# Shaping a nanobody against an ACT domain protein

The target is an amino acid-binding ACT domain protein, or possibly one domain of it. The site lies mostly on its beta strands, with neighbouring loops and part of a helix, and mixes hydrophobic side chains with polar and charged ones. The binder is a 113-residue nanobody, whose three variable loops are CDR1, CDR2 and CDR3.

Target sequence: MFVKQISVFLENKPGKLSQVTDILEKNDIDISAISIADTTEFGILRMIVNKPEEAVAAIKAEKFPVSTTEVLAVEVADKPGGLNLALQTLNEAGVSIEYLYSFIKRNGKRALILFRVEDPEKAVEVLQSAGIKLYTTEEINSL

Starting nanobody: DVQLVESGGGLVQPGGSLRLSCAASESIANIDLLAWYRQGPGEQRELVAVIDKDSLAFYADSVKGRFTISRDNAKNMVYLLMSNLRPEDTAVYYCNRLLYDPWGQGTQVTVSS

The two are predicted to dock like this:
């Protein structure tokens, strides 16, 4: 029930982000979700891509530190309160959320939110018990 | 939460070496990016080195060629081998996950003639 996220370390220097996106374009890799968390000195670029193994290899070849992480792809209703159901479900189960960000593409009135949580096995159990759909990597690539 | 505890600091002469250690309270095998930072007297905390899960590393220009970051996932340890130390390397050194709020106490490194 997990999706592979790529996390790339970026110095806060001009052009570093575009260098990474240029690498992905050169290797014909599509970005489905993207977020950057940064400070004044550096950032972490988080992405969901269609070819994660190729992306990691290409980024490493250019000497950017990169790793993969497992995240949850949670379907939510694209309406007021849609995200809140997932958040309340996790909170009531005592599952801490480290971060979240949205998928770029929408699927009708449905949205995908990427969650990084501290107890992912418990998160899967409680979200599914509440009737909340989780996407696999294969399902994401079929969108 | 993963707790990270720094150790190995001390007083060393210019040109000397030290190896800093960072012990994690649980497995680091799935932690994306781990880093060493330092904070000198009256200075802001600055990034020193970053290492990914496959041991690819980035170094600040001020330490490149002199410092080596490494990780031992089996022992849940991160290391910083510091060589050819200079007085400007004097700082409290911290180990942490990138962009993670809780900070340890750090370990003091003092380079003094």
């Amino acid at each position: 029930m997990f999706v592979k996220q790529i996390s790339v370390f970026l110095e806060n220097k001009p052009g570093k982000l575009s260098q990474v996106t240029d690498i992905l374009e050169k290797n014909d890799i599509d970005i489905s979700a993207i977020s950057i968390a940064d400070t004044t000195e550096f950032g972490i670029l988080r992405m969901i891509v269609n070819k994660p193994e190729e992306a990691v290899a290409a980024i490493k070849a250019e000497k950017f530190p990169v790793s993969t992480t497992e995240v949850l792809a949670v379907e939510v209703a694209d309406k007021p309160g849609g995200l809140n159901l997932a958040l309340q479900t996790l909170n009531e189960a005592g599952v801490s959320i480290e971060y979240l960000y949205s998928f770029i593409k929408r699927n009708g009135k449905r949205a995908l939110i990427l969650f990084r949580v501290e107890d992912p096995e418990k998160a899967v159990e409680v979200l599914q018990s509440a009737g909340i759909k989780l996407y696999t990597t294969e399902e994401i690539n079929s969108l | 939460d993963v707790q990270l505890v720094e150790s190995g600091g001390g007083l060393v002469q210019p040109g000397g070496s030290l190896r800093l250690s960072c012990a994690a309270s649980e497995s680091i095998a799935n932690i994306d990016l781990l880093a060493w930072y330092r904070q000198g007297p009256g200075e802001q905390r600055e990034l020193v080195a970053v290492i990914d899960k496959d041991s690819l590393a980035f170094y600040a220009d001020s330490v490149k060629g002199r410092f080596t970051i490494s990780r031992d996932n089996a022992k849940n340890m991160v290391y910083l081998l510091m060589s050819n130390l200079r007085p400007e390397d004097t700082a409290v050194y911290y180990c942490n996950r990138l962009l993670y709020d809780p900070w340890g106490q750090g370990t003091q490194v003092t380079v003094s003639s």

Numbering runs sequentially along each chain rather than following an antibody scheme. All structures and outcomes here come from computation, not experiment. Each trial alters the nanobody and is compared with the working design, the best one so far.

## Contacts across the three loops

Trial 1. Is D54Q, in CDR2, likely to strengthen binding?

Result: No, it is predicted to weaken it greatly. The binder's Asp54 forms a salt bridge with Lys60 on the target's helix, which neutral glutamine cannot do. The lost charge is a plausible cause, although the variant has no reliable pose to inspect.

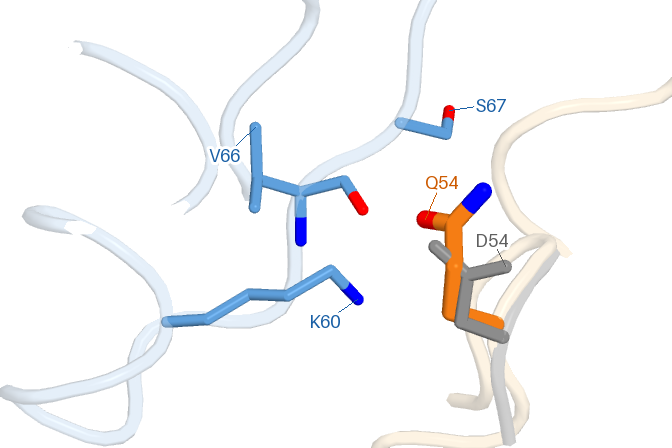
D54Q is overlaid on the earlier pose near target Lys60, Val66 and Ser67, with the old side chain gray, the new one orange and target residues blue. These views use one predicted model apiece and draw its polar contacts as dashes; the description keeps to bonds found in a majority of the models.

Trial 2. Is F58R, in CDR2, a good or bad idea for predicted binding?

Result: A bad idea; modelled affinity drops. The binder's Phe58 rests against target Phe9 and Glu11. Arginine keeps Phe9 but leaves Glu11, reaching instead to Pro65 and hydrogen bonding to the Lys63 backbone. These contacts apparently do not repay the shift, which also takes binder Asp52 off target Pro65.

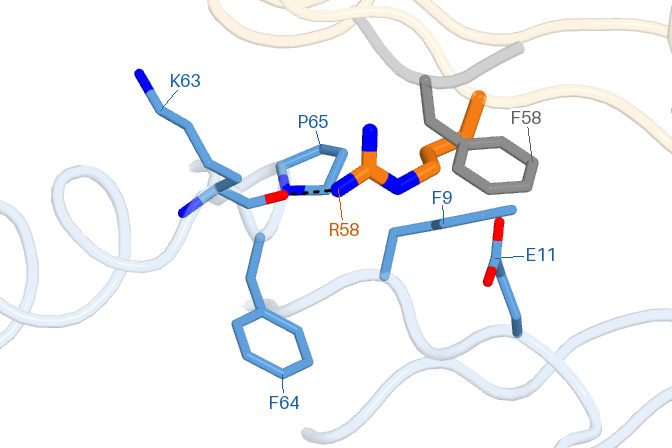
F58R is shown with target Phe9, Glu11, Lys63 and Pro65.

Trial 3. Good or bad in the model: L98W, in CDR3?

Result: Bad, with weaker binding predicted. The binder's Leu98 sits on a hydrophobic patch made of target Phe9, Phe42 and Ile44. Tryptophan is also hydrophobic but may be too bulky here; its placement is too uncertain to confirm a clash.

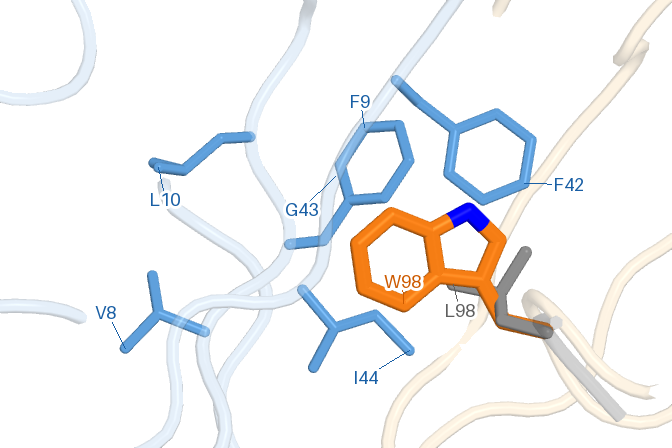
L98W is overlaid on the earlier pose beside target Phe9, Phe42 and Ile44.

Trial 4. True or false: D32V/A57M/R97H/L98D, spanning all three loops, is predicted to cost binding.

Result: True, the computed loss is large, and no dependable pose emerges. Beforehand, binder Asp32 touches target Ser67, binder Ala57 has no steady partner, and binder Arg97 lies near the like-charged target Arg116. Putting a charged Asp98 on the target's hydrophobic patch is an obvious suspect, but the changes are not tested separately.

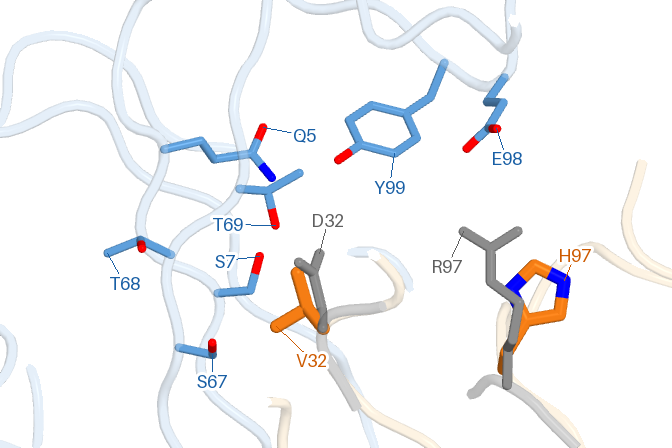
D32V and R97H are shown with target Ser7, Ser67, Glu98 and Tyr99.

## CDR1, CDR2 and the strand surface

Trial 5. Does L33F, in CDR1, tend to improve or spoil predicted binding?

Result: It improves it greatly in the model. The binder's Leu33 touches only target Pro65, whereas phenylalanine also spreads over Ser7, Val8, Phe9, Ile44 and Val66. The broad, flat ring probably covers a largely hydrophobic surface that leucine leaves unfilled. Nearby, binder Asp32 gains a hydrogen bond to target Ser67. L33F enters the working design.

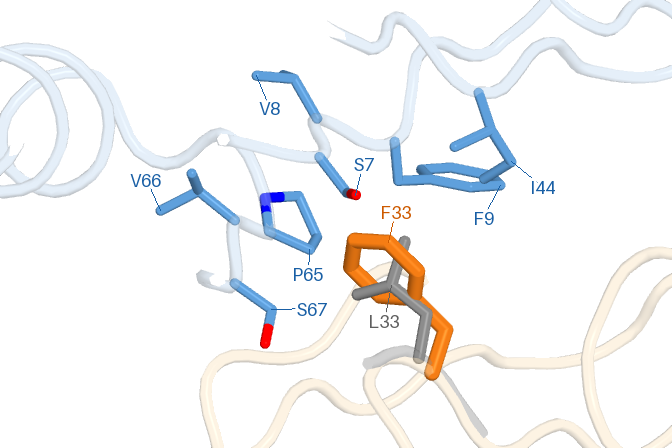
L33F is shown among target Ser7, Val8, Phe9, Ile44, Pro65 and Val66.

Trial 6. Is D32E, next door in CDR1, likely to strengthen binding?

Result: Yes, stronger binding is predicted. The binder's Asp32 hydrogen bonds to target Ser67 and Thr69. Glutamate lies against both, bonds to Ser67 through its own backbone and reaches Ser7 with a new hydrogen bond. Binder Lys53 also gains a backbone bond to target Ser67. The charge is unchanged, so extra reach seems to be the benefit. D32E is kept.

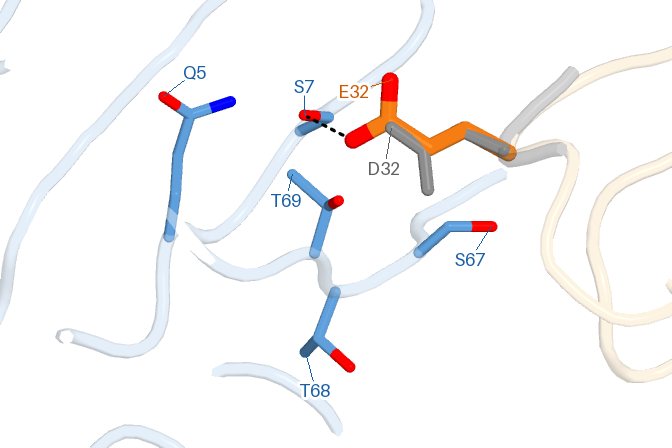
D32E is shown with target Ser7, Ser67 and Thr69.

Trial 7. Is F33M/V50I/A57L/F58W, across CDR1 and CDR2, a good idea for predicted binding?

Result: No; computed affinity falls steeply. The binder's Met33 retains only target Phe9 from the ring's broad footprint, and binder Asp52 loses its salt bridge to target Lys60. On the binder, Ile50 still meets target Phe9, Leu57 only grazes target Pro65, and Trp58 adds a hydrogen bond to target Glu11. Lost packing at 33 is a likely contributor, though it is not isolated.

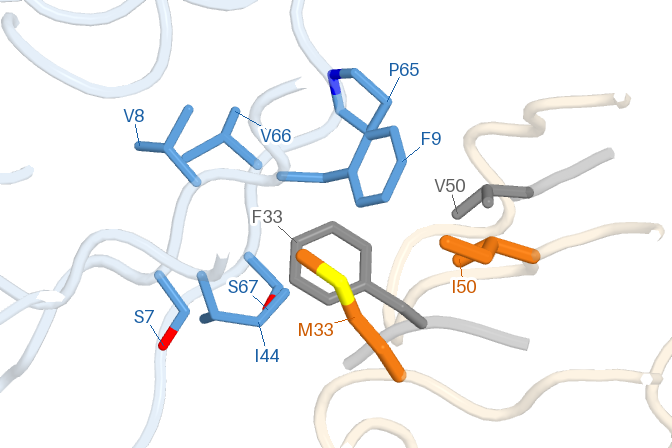
F33M and V50I are shown with target Phe9, Ile44, Pro65 and Val66.

## Around the target's Phe9 and Pro65

Trial 8. Good or bad in the model: F58K, in CDR2?

Result: Neither; predicted binding is about the same. The binder's Lys58 lies along target Phe9 and Pro65 and, unlike arginine, forms a salt bridge with Glu11. This may offset the missing ring and a new like-charge approach between binder Lys64 and target Lys13. The working design keeps Phe58.

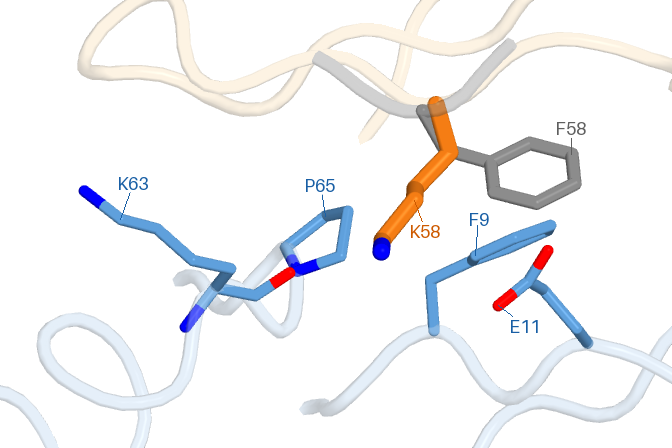
F58K is shown with target Phe9, Glu11 and Pro65.

Trial 9. True or false: F33M/D52L/L98W/L99K, in all three loops, is predicted to cost binding.

Result: True, a large loss is expected, and the model cannot settle on a pose. The binder gives up the Phe33 ring and the polar bonds from Asp52 to target Lys60 and Val66. Its leucines at 98 and 99, both against target Phe42, become a bulky residue and a charged one. Only L98W has been tried alone, so the blame cannot be divided.

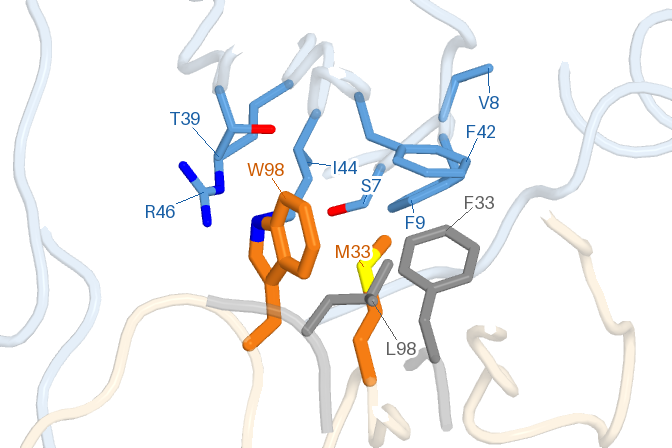
F33M and L98W are shown with target Phe9, Phe42 and Ile44.

Trial 10. Does A57P, in CDR2, tend to improve or spoil predicted binding?

Result: It seems to do neither in the model. Alanine and proline both just brush target Pro65, so there is probably little to gain or lose. The binder keeps Ala57.

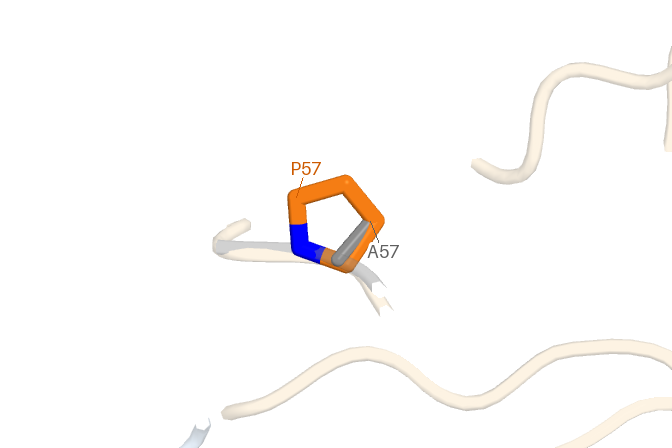
A57P is shown with no target residue near enough to be drawn.

## The target's Ser67 strand and its surroundings

Trial 11. Is N30Q/D52S/K53N/L98V, across the three loops, likely to strengthen binding?

Result: Yes, a gain is predicted. The binder's Asn30 has no steady partner, but Gln30 rests on target Thr69 and hydrogen bonds to the Glu70 backbone and to Arg116. Binder Ser52 gives up the salt bridge to target Lys60 while keeping a bond to the Val66 backbone, and binder Asn53 adds a hydrogen bond to target Ser67.

Binder Val98 touches target Phe9, Phe42 and Ile44, while binder Glu32 shifts to bond with target Gln5 and form a salt bridge with Arg46. The richer polar network may explain the gain, but this trial cannot credit any one change. All four join the working design.

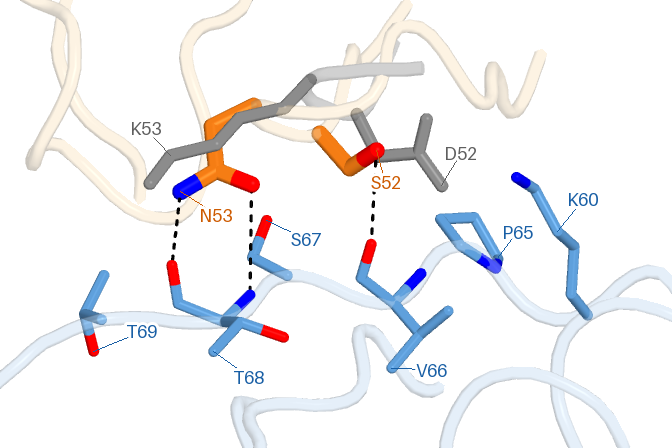
D52S and K53N are shown with target Lys60, Val66, Ser67 and Thr68.

Trial 12. Is E32N/F33W/L56F/F58Y, in CDR1 and CDR2, a good or bad idea for predicted binding?

Result: A bad idea; modelled affinity drops sharply. The binder's Asn32 loses glutamate's links to target Gln5, Arg46 and Tyr99. Binder Trp33 covers much the same surface as before, Phe56 trades target Val66 for Lys63 and Phe64, and Tyr58 bonds to target Glu11. Binder residues 30, 52 and 53 each lose a hydrogen bond involving backbone. Larger rings may displace the loops, or the missing charge may matter more.

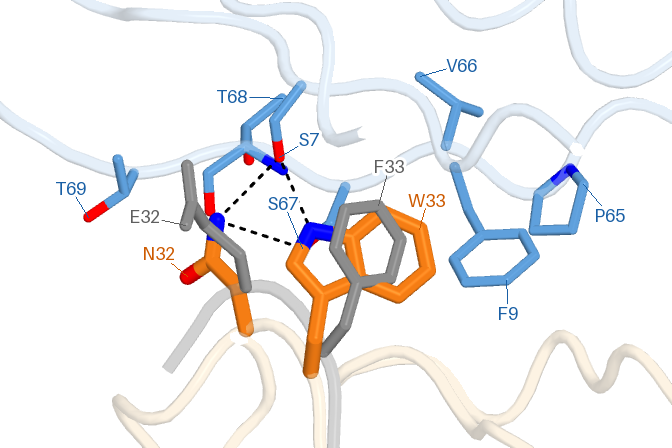
F33W and E32N are shown with target Ser7, Phe9, Pro65 and Ser67.

Trial 13. Good or bad in the model: N53K, restoring the original CDR2 residue?

Result: Bad; predicted binding weakens. Lysine keeps the backbone-mediated bonds to target Ser67 and Thr68 but loses asparagine's additional bond to Ser67. Binder Gln30 also lets go of target Glu70. This isolates one change from trial 11 and suggests that a short amide suits this polar strand better than a long, charged side chain. Asn53 stays.

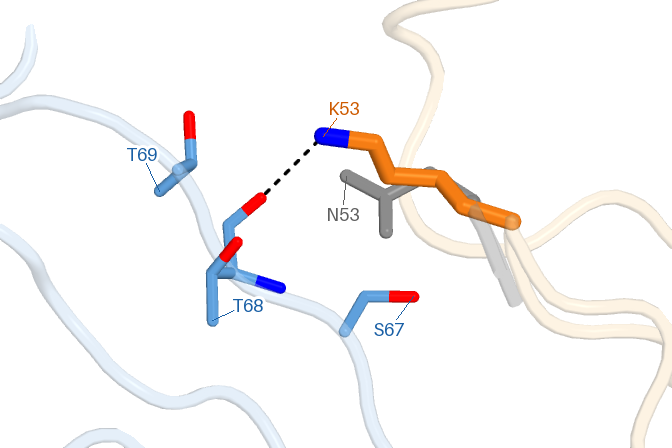
N53K is shown with target Ser67, Thr68 and Thr69.

Trial 14. True or false: L56Y, in CDR2, is predicted to cost binding.

Result: False; computed binding is roughly retained. Both side chains lie against target Lys60 and Pro65, and tyrosine exchanges Val66 for Lys63 and Phe64. The trade appears even, and the binder keeps Leu56.

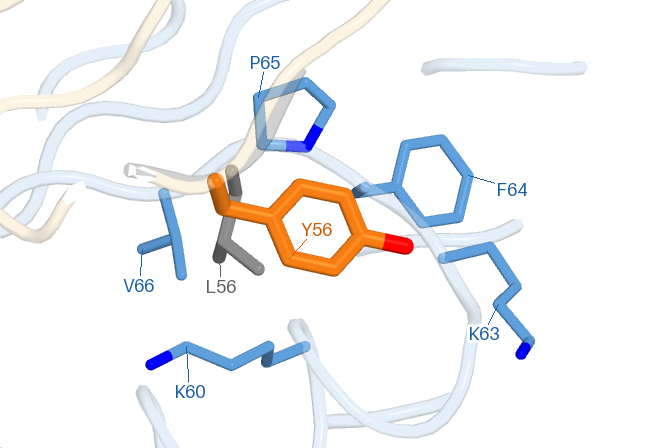
L56Y is shown with target Lys60, Lys63, Phe64, Pro65 and Val66.

Trial 15. Does E32I/F33I/D54V/F58N, in CDR1 and CDR2, tend to improve or spoil predicted binding?

Result: It spoils it badly in the model, leaving no trustworthy pose. The binder loses the acids that pair with target Arg46 and Lys60, along with the rings flanking target Phe9. Any of these losses could contribute.

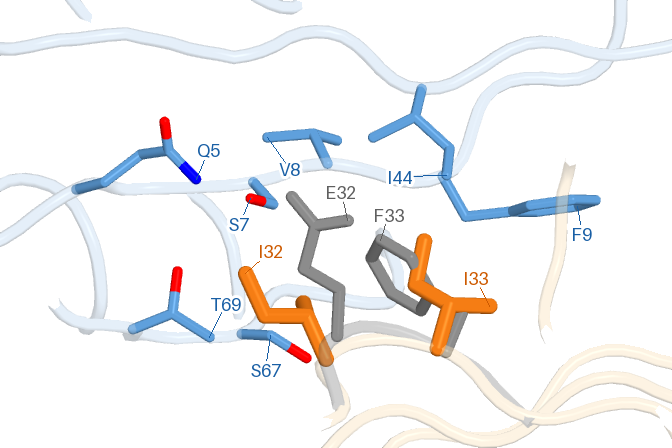
F33I and E32I are overlaid on the earlier pose near target Gln5, Ser7, Phe9 and Ile44.

Trial 16. Is F58Y, in CDR2, likely to strengthen binding?

Result: No, it is predicted to be about neutral. Tyrosine preserves the packing on target Phe9 and Glu11 and adds a hydrogen bond to Glu11. That bond may merely replace one to water. The binder keeps Phe58.

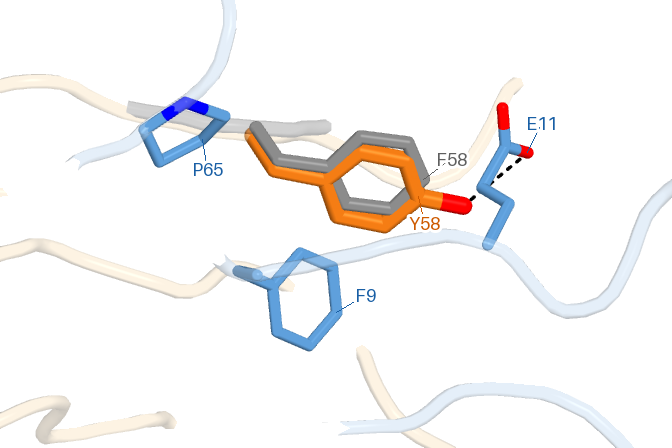
F58Y is shown with target Phe9, Glu11 and Pro65.

## The interface as a whole

The best design comes from trial 11 and carries N30Q/D32E/L33F/D52S/K53N/L98V. It is predicted to bind far better than the starting nanobody, with a confidently modelled interface.

Final sequence: DVQLVESGGGLVQPGGSLRLSCAASESIAQIEFLAWYRQGPGEQRELVAVISNDSLAFYADSVKGRFTISRDNAKNMVYLLMSNLRPEDTAVYYCNRVLYDPWGQGTQVTVSS

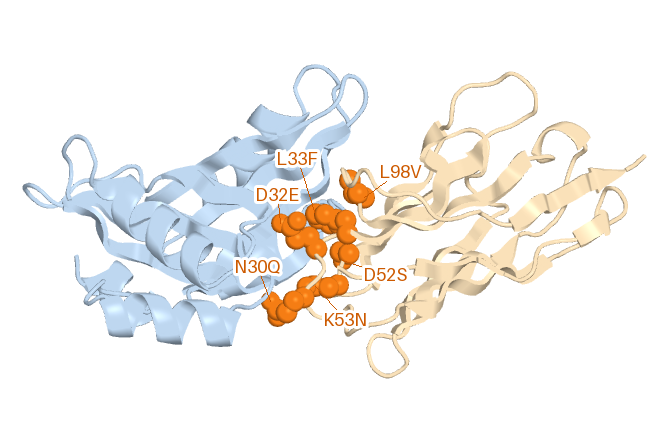
The final complex shows the target in pale blue and the binder in pale orange, with side chains that differ from the start as orange spheres.

The predictions favor a hydrophobic centre with well-matched polar residues around it. Phenylalanine at binder position 33 brings the clearest gain, spanning target Phe9, Ile44, Pro65 and Val66. Aliphatic residues at binder positions 98 and 99 cover target Phe42 and Ile44.

Around that centre, the predictions favor binder Glu32 facing target Ser7 and Arg46, Asn53 along target Ser67, and Asp54 opposite target Lys60. Binder Gln30, Ser52 and Val98 belong to a successful combination, but their separate worth is unknown. Binder position 56 accepts leucine or tyrosine, and 57 alanine or proline. Position 58 accepts phenylalanine, tyrosine or lysine, which all stay in touch with target Phe9 and Glu11.

On the binder, the predictions argue against glutamine at 54, lysine at 53, arginine at 58 and tryptophan at 98. Replacing Phe33 or putting a charge at 98 or 99 also looks risky, though that evidence comes only from combined changes.